# Reshaping a nanobody against ribosome-binding factor A

A phenylalanine on a loop of bacterial ribosome-binding factor A sat at the heart of this site, surrounded by side chains of a 118-residue nanobody.

Target sequence: MQGKRTERVASLLQMELGTLILELIKDPRLGFVTVMHVKITPDLKSAVVFISVMGDKKKKEETLKVLERAAGFLQHEVGLAIKMRYTPKLQFELDDSLDKDFEIGQVMRKIEEKDKPA

Starting binder: EVKLVESGGGLVQPGGSLRLSCAASGFTSSILIMGWYRQTPGKQRDLVADIRLDGITGYGDSVKGRFTISRDNTKNTVYLQMNSLKPEDTAVYYCAAASRGSNGLAYWGQGTQVTVSS

Predicted starting complex, target first:
């Protein structure tokens, strides 16, 4: 399986799932959920969807359980949205990169203020 | 260009109330979720509240029953009514929003200081 095809499918999944989760999963336990990236197997049968959930550990774990229960539904919906003949099975994992990027951005702003003489 | 402009922060006594506002502009598609997060030094951002386009709300455990989030979709503005404020609510409060076109990434405001002290 070509890496170029898997990259295209991963990008489409990332774009569509980020919207579909927020629009279709009607569960108040879902907070601010962001799809960070998607890794897909070369045979296109399985995909790991890395998500960022802002909140405490309990909120992150609750959100992951909601998404895992909805994985089949989301697989079906994303397959319709991107018009794939065979849509990968979805597995969700947490990725806290947005929390770390926010912290890094705050540090960089402070450094820039110190390094900007008048 | 996308902008989030927060207002309504300040100094208040314990038991008091504040109302935060955040006006979003520059989005070319519907804002799927808006919310408020807060951060104290040395800690990760915690979810305070979020609200989706269809009105589904979520709250952090420490603010349930005291804070109320609402949004005006015609003005792309989110509000946070904070009642029964406690010293532990002292933090920088950040507005966040994500749209269909943001690929799951949130845009953030600059933050507004809320200080609760006797």
């Amino acid at each position: 399986m070509q890496g170029k095809r898997t990259e295209r499918v991963a990008s489409l999944l990332q774009m569509e799932l980020g919207t579909l989760i927020l629009e279709l999963i009607k569960d108040p336990r879902l907070g601010f959920v962001t799809v960070m990236h998607v890794k897909i197997t070369p045979d296109l049968k399985s995909a790991v969807v890395f998500i960022s959930v802002m909140g405490d550990k309990k909120k992150k774990e609750e959100t992951l359980k909601v998404l895992e229960r909805a994985a089949g539904f989301l697989q079906h919906e994303v397959g319709l949205a991107i018009k794939m003949r065979y849509t990968p099975k979805l597995q969700f994992e947490l990725d806290d990169s947005l929390d770390k990027d926010f912290e890094i951005g705050q540090v960089m702003r402070k450094i820039e203020e110190k390094d900007k003489p008048a | 260009e996308v902008k989030l402009v927060e207002s309504g922060g300040g100094l208040v006594q314990p038991g008091g109330s504040l109302r935060l506002s955040c006006a979003a502009s520059g989005f070319t598609s519907s804002i799927l979720i808006m919310g408020w997060y807060r951060q104290t030094p040395g800690k990760q951002r915690d979810l305070v509240a979020d609200i989706r386009l269809d009105g589904i709300t979520g709250y952090g455990d420490s603010v349930k029953g005291r804070f109320t989030i609402s949004r005006d979709n015609t003005k792309n503005t989110v509000y946070l009514q904070m009642n029964s404020l406690k010293p532990e609510d002292t933090a920088v409060y950040y507005c966040a929003a994500a749209s269909r076109g943001s690929n799951g990434l949130a845009y953030w405001g600059q933050g507004t200081q809320v200080t609760v002290s006797s």

That residue, target Phe32, touched binder Ile33 in CDR1, Tyr37 in the framework, and Ala96, Ala98 and Ala106 in CDR3. All structures and binding outcomes here were computed by a predictive model rather than measured. Numbering is sequential along each chain, and each mutant was compared with the parent sequence, the best design up to that point.

## 1. I33V and R100P

Binder Ile33 lay against target Leu22, Gly31 and Phe32, while binder Arg100 touched target Thr19 and formed a salt bridge with Glu23. With these swaps, binding was expected to decrease sharply. No reliable pose emerged, possibly because valine filled less space and proline removed the charge.

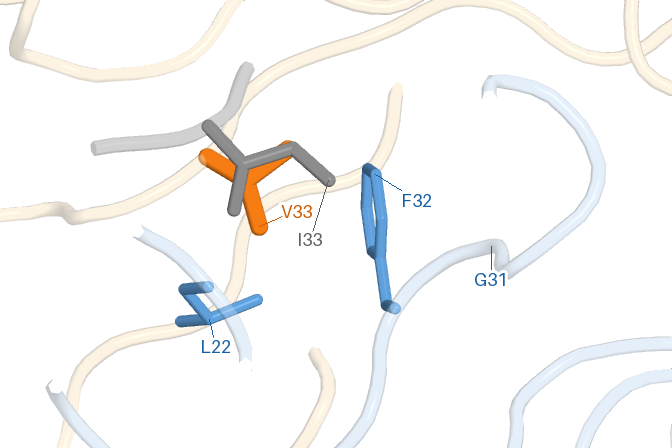
I33V beside target Leu22, Gly31 and Phe32, with the old side chain gray, the new orange and target residues blue. Dashes in these pictures mark polar contacts in a single prediction; the description keeps to bonds found in a majority of the models.

## 2. D54F, R100F and L105I

Binder Asp54, in CDR2, and Arg100 paired with target Lys26 and Glu23, respectively; binder Leu105 grazed target Thr34 and Leu98. Relative to the parent sequence, this mutant was predicted to bind far worse. Its placement was uncertain, but phenylalanine could supply neither salt bridge.

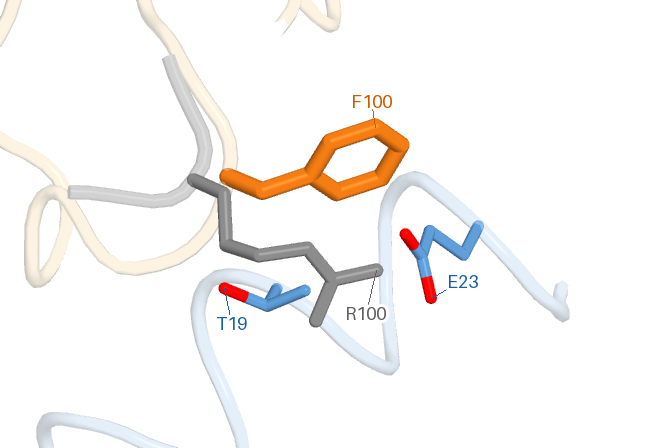
R100F overlaid on the parent's pose, near target Thr19 and Glu23.

## 3. R52D, I56L and R100H

In CDR2, Arg52 hydrogen-bonded to the target backbone at Ile25, Asp27 and Leu30, and Ile56 touched target Lys26 and Pro28. Binder Arg100 paired with target Glu23. Adding these swaps was predicted to make binding much weaker. No dependable complex formed; aspartate plausibly suited backbone oxygens poorly, since they need hydrogen-bond donors.

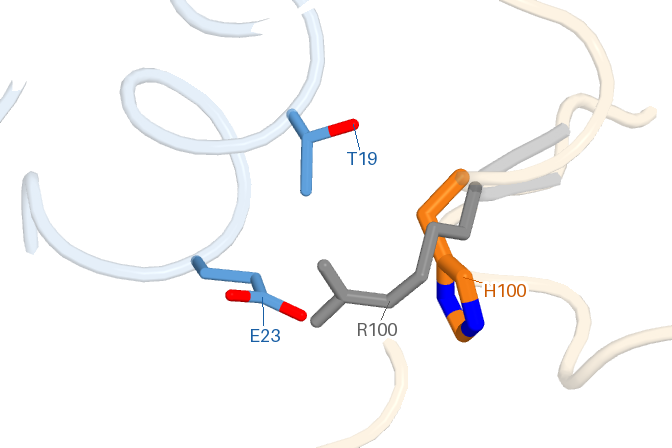
R100H overlaid on the parent's pose, near target Thr19 and Glu23.

## 4. A98L, R100N and G104A

In CDR3, Ala98 touched target Phe32, Arg100 met target Thr19 and Glu23, and Gly104's backbone bonded to target Thr34. Binding was expected to fall steeply. The pose was unresolved, perhaps reflecting crowding or the lost charge.

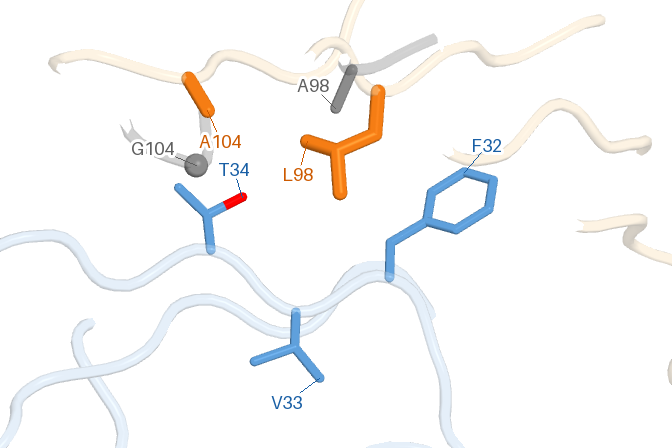
G104A and A98L with target Phe32, Val33 and Thr34.

## 5. I33M and D54W

Binder Ile33 contacted target Leu22, Gly31 and Phe32, and binder Asp54 paired with target Lys26. This mutant was computed to bind worse than the parent sequence. It lacked a trustworthy pose; losing the salt bridge was one possible cause.

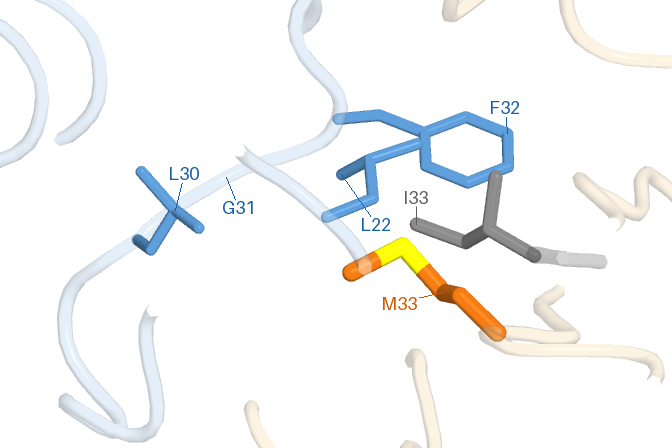
I33M with target Leu22, Leu30, Gly31 and Phe32.

## 6. I33M, I56T and N103A

Binder Ile33 occupied the patch beside target Phe32, Ile56 touched target Lys26 and Pro28, and Asn103 brushed target Met15. Adding these swaps was predicted to tighten binding, and all three were carried forward.

Met33 kept isoleucine's contacts, while Thr56 only grazed target Pro28. Ala103 nestled against target Gln14 and Met15 and made a backbone-to-backbone hydrogen bond with Val35; binder Gly101 gained a backbone bond to target Thr19. The smaller alanine may have let CDR3 settle closer, though its effect was not isolated.

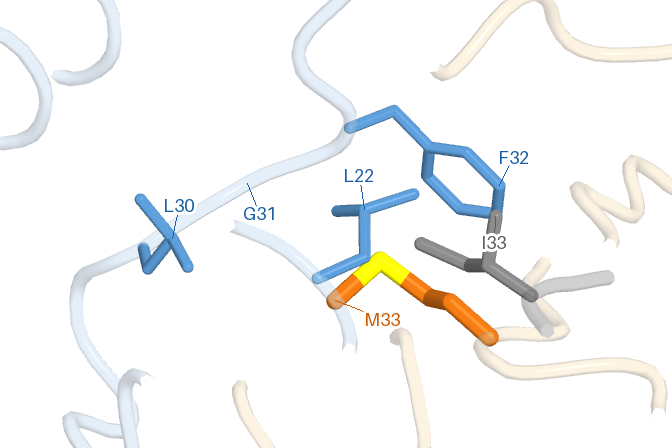
I33M with target Leu22, Leu30, Gly31 and Phe32.

## 7. R52I, D54W and A96R

Binder Arg52 now bonded to the target backbone at Leu22 and Ile25, Asp54 paired with target Lys26, and Ala96 touched target Phe32. Binding was expected to drop greatly relative to the new parent sequence. No convincing pose remained. The swaps removed two polar partners and may have crowded a charge against the aromatic ring.

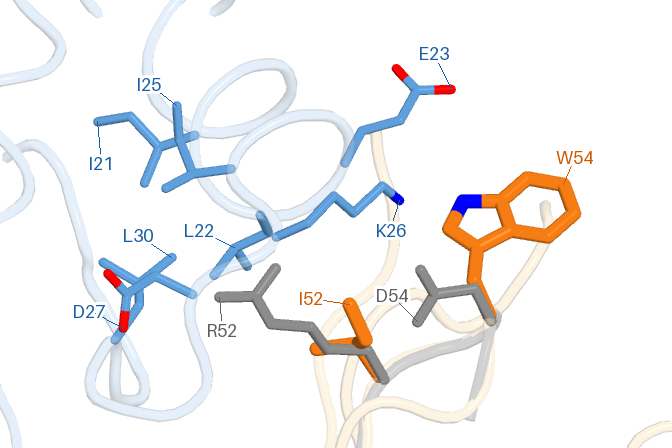
R52I and D54W overlaid on the parent's pose, near target Leu22, Ile25 and Lys26.

## 8. R52K and T57I

Binder Arg52 donated hydrogen bonds to target Leu22 and Ile25, while Thr57 scarcely reached target Pro28. This mutant was predicted to bind better, and it became the parent sequence. Lys52 bonded to the target backbone at Asp27 and Leu30, whereas Ile57 stayed peripheral. Lysine's compact charged tip may have fitted that loop well, but either swap could have contributed.

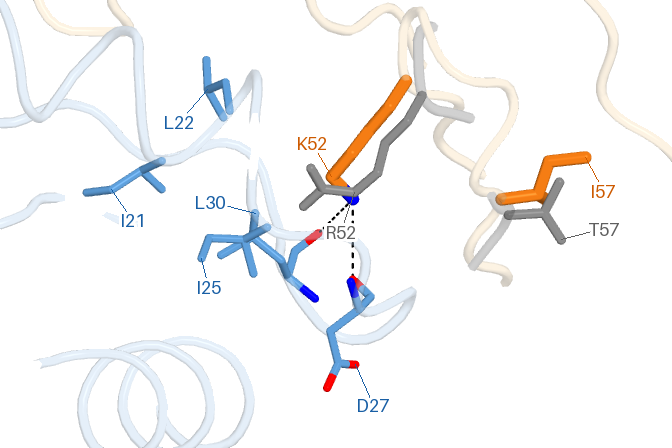
R52K and T57I with target Leu22, Ile25, Asp27 and Leu30.

## 9. L32K and G101W

Binder Leu32 rested on the target helix at Thr19, Leu22 and Glu23, and Gly101's backbone bonded to target Thr19. Adding these swaps was predicted to weaken binding greatly. The model found no firm placement; lost hydrophobic packing or tryptophan's bulk could have been responsible.

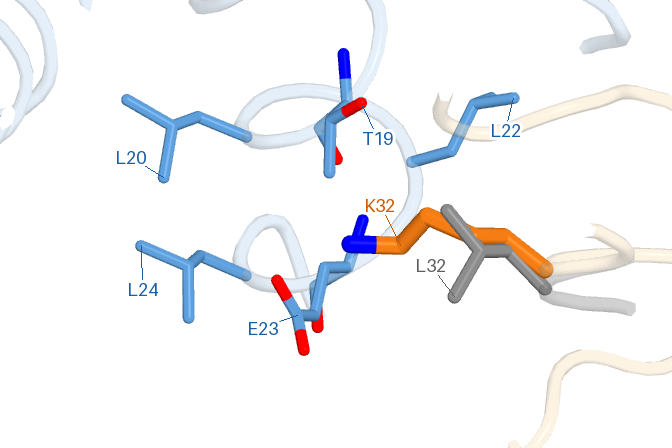
L32K overlaid on the parent's pose, near target Thr19, Leu22 and Glu23.

## 10. L32V, D54S and G104A

Binder Leu32 lay along that helix, Asp54 paired with target Lys26, and Gly104 bonded to target Thr34. Binding was expected to decrease markedly, and the pose was unreliable. Even these modest size changes may have thinned the packing, broken the salt bridge or restricted CDR3.

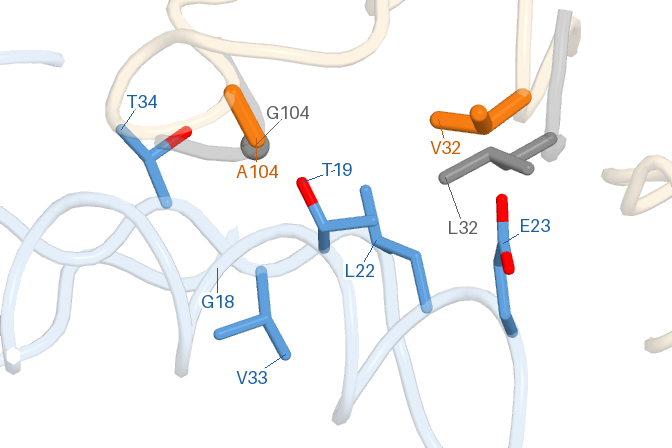
G104A and L32V with target Thr19, Leu22, Glu23 and Thr34.

## 11. K52R, T56I and A103N

These swaps restored three starting residues. Binder Lys52 had bonded to target Asp27 and Leu30, Thr56 by now touched target Pro28, and Ala103 met target Gln14, Met15 and Val35. Relative to the parent sequence, the mutant was computed to bind far worse.

Arg52 kept both backbone partners and Ile56 touched target Lys26 and Pro28, but Asn103 merely skimmed the surface. Binder Leu32 and Gly101 lost their hold on target Thr19, as did Leu105 on target Thr34. This suggested that asparagine unseated CDR3.

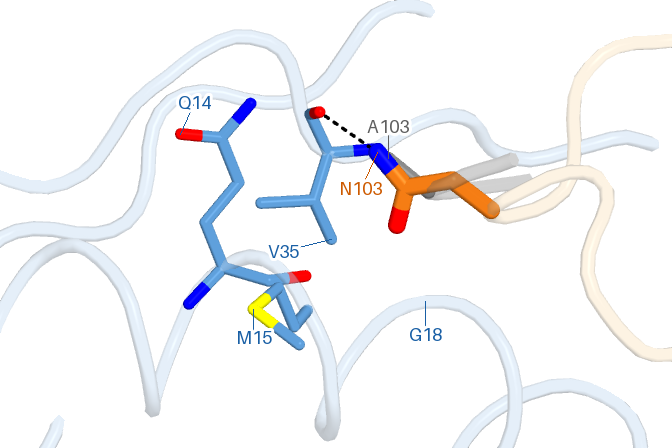
A103N with target Gln14, Met15, Gly18 and Val35.

## 12. A96R, G101F and A103H

Binder Ala96 touched target Phe32, while Gly101 and Ala103 made backbone bonds to target Thr19 and Val35, respectively. Adding these swaps was predicted to make binding far weaker. No credible pose emerged, plausibly because three large side chains blocked close approach.

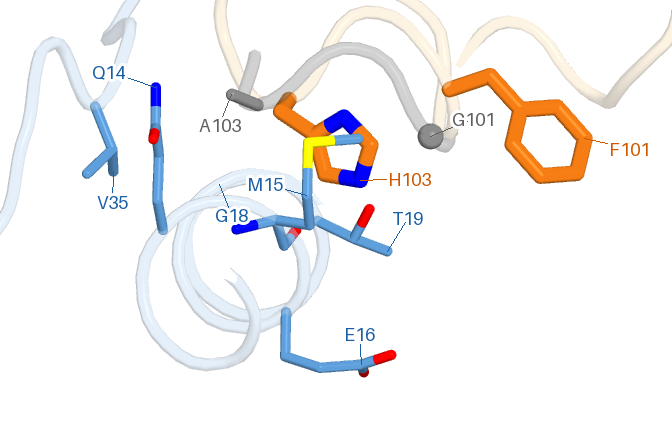
A103H and G101F overlaid on the parent's pose, near target Met15, Thr19 and Val35.

## 13. L32K, A97T and G104N

Binder Leu32 contacted the target helix, Ala97 grazed target Phe32, and Gly104 bonded to target Thr34. Binding was expected to fall substantially. Without a dependable pose the cause stayed unclear, though glycine's flexibility and leucine's nonpolar surface may have mattered.

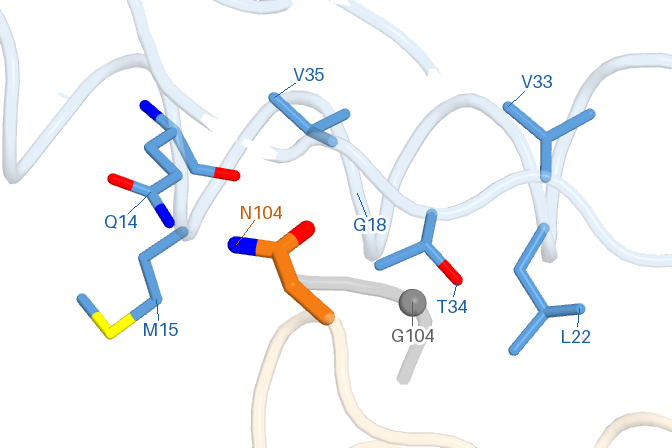
G104N with target Gly18, Val33, Thr34 and Val35.

## 14. R100K, S102G and A103Y

Binder Arg100 met target Thr19 and Glu23, Ser102 brushed target Met15, and Ala103 contacted target Gln14, Met15 and Val35. This mutant was predicted to bind worse than the parent sequence.

Lys100 preserved arginine's contacts, Gly102 made no steady ones, and Tyr103 kept only target Met15. Binder Gly101 and Gly104 lost their hydrogen bonds, and Leu105 its packing. Tyrosine's bulk seemed the likeliest cause.

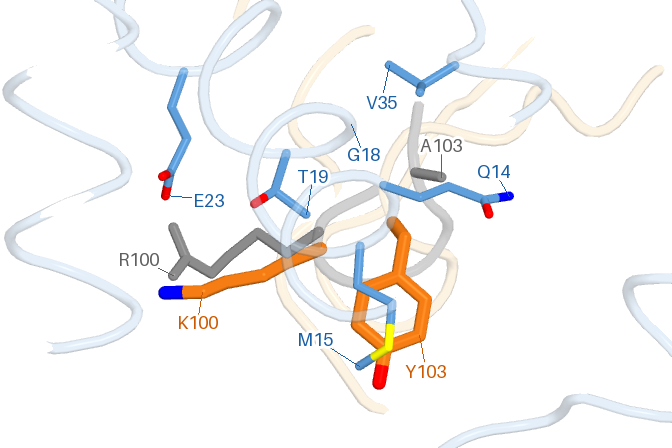
A103Y and R100K with target Met15, Thr19, Glu23 and Val35.

## 15. S102G, L105K and A106P

Binder Ser102 grazed target Met15, Leu105 leaned on target Thr34, and Ala106 touched target Phe32. Adding these swaps was predicted to make binding tighter, and all three entered the parent sequence.

Each new residue kept the same partner, and binder Met33 regained a lapsed contact with target Leu22. Proline may have steadied CDR3, but the contacts did not clearly explain the gain.

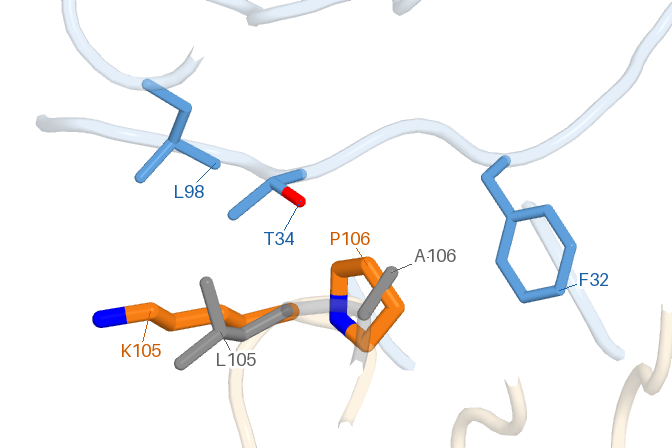
A106P and L105K with target Phe32, Thr34 and Leu98.

## 16. M33P and A103F

Binder Met33 covered target Leu22, Gly31 and Phe32, and Ala103 met target Gln14, Met15 and Val35. Binding was expected to decrease sharply relative to the parent sequence.

Phe103 retained alanine's contacts, but Pro33 missed target Gly31. Binder Leu32, Lys52 and Lys105 lost contacts with target Thr19, Asp27 and Thr34, respectively. Proline's rigidity or phenylalanine's size may have shifted the binder.

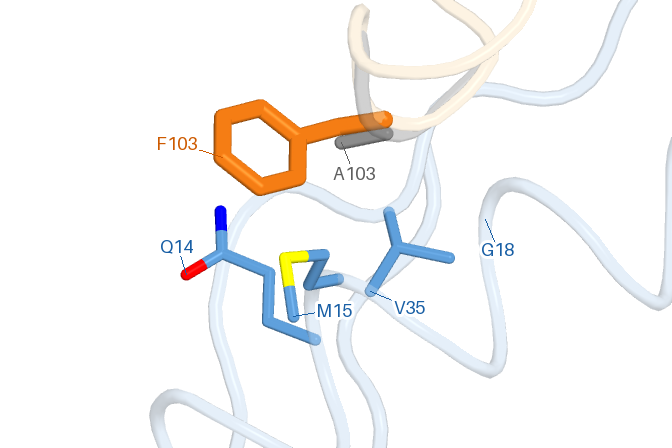
A103F with target Gln14, Met15, Gly18 and Val35.

## What this target wants from a binder

Mutant 15 was the overall best, with a confidently modelled interface and far better predicted binding than the start. It carried I33M, R52K, I56T, T57I, S102G, N103A, L105K and A106P.

Final binder: EVKLVESGGGLVQPGGSLRLSCAASGFTSSILMMGWYRQTPGKQRDLVADIKLDGTIGYGDSVKGRFTISRDNTKNTVYLQMNSLKPEDTAVYYCAAASRGGAGKPYWGQGTQVTVSS

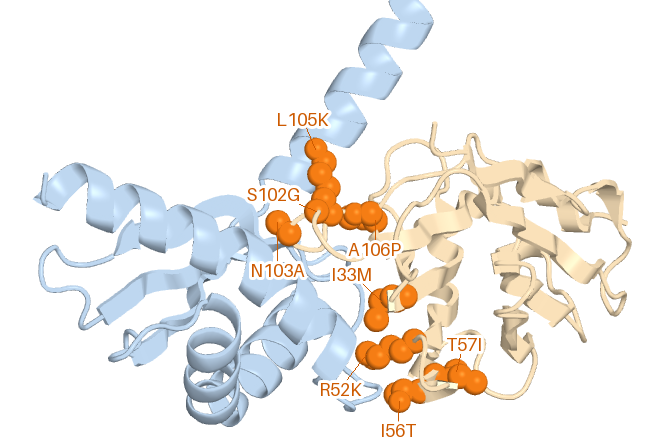
The final complex, with the target pale blue, the binder pale orange and side chains differing from the start as orange spheres.

Because swaps always came in groups, individual preferences remained inferences. The predictions favored nonpolar packing over target Leu22 and Phe32, supplied by binder Leu32, Met33, Ala96, Ala98 and Pro106, with framework Tyr37 and Trp108 against target Met54.

Around that core, they favored a hydrogen-bond donor such as binder Lys52 for the target loop's backbone, acidic Asp54 opposite target Lys26, and basic Arg100 opposite target Glu23. They also favored small residues at binder 101, 103 and 104, whose backbones bonded to target Thr19, Val35 and Thr34.

The changes to avoid, by these predictions, were enlarging those small residues, removing either salt bridge, placing charge at binder 32 or 96, and putting proline at binder 33.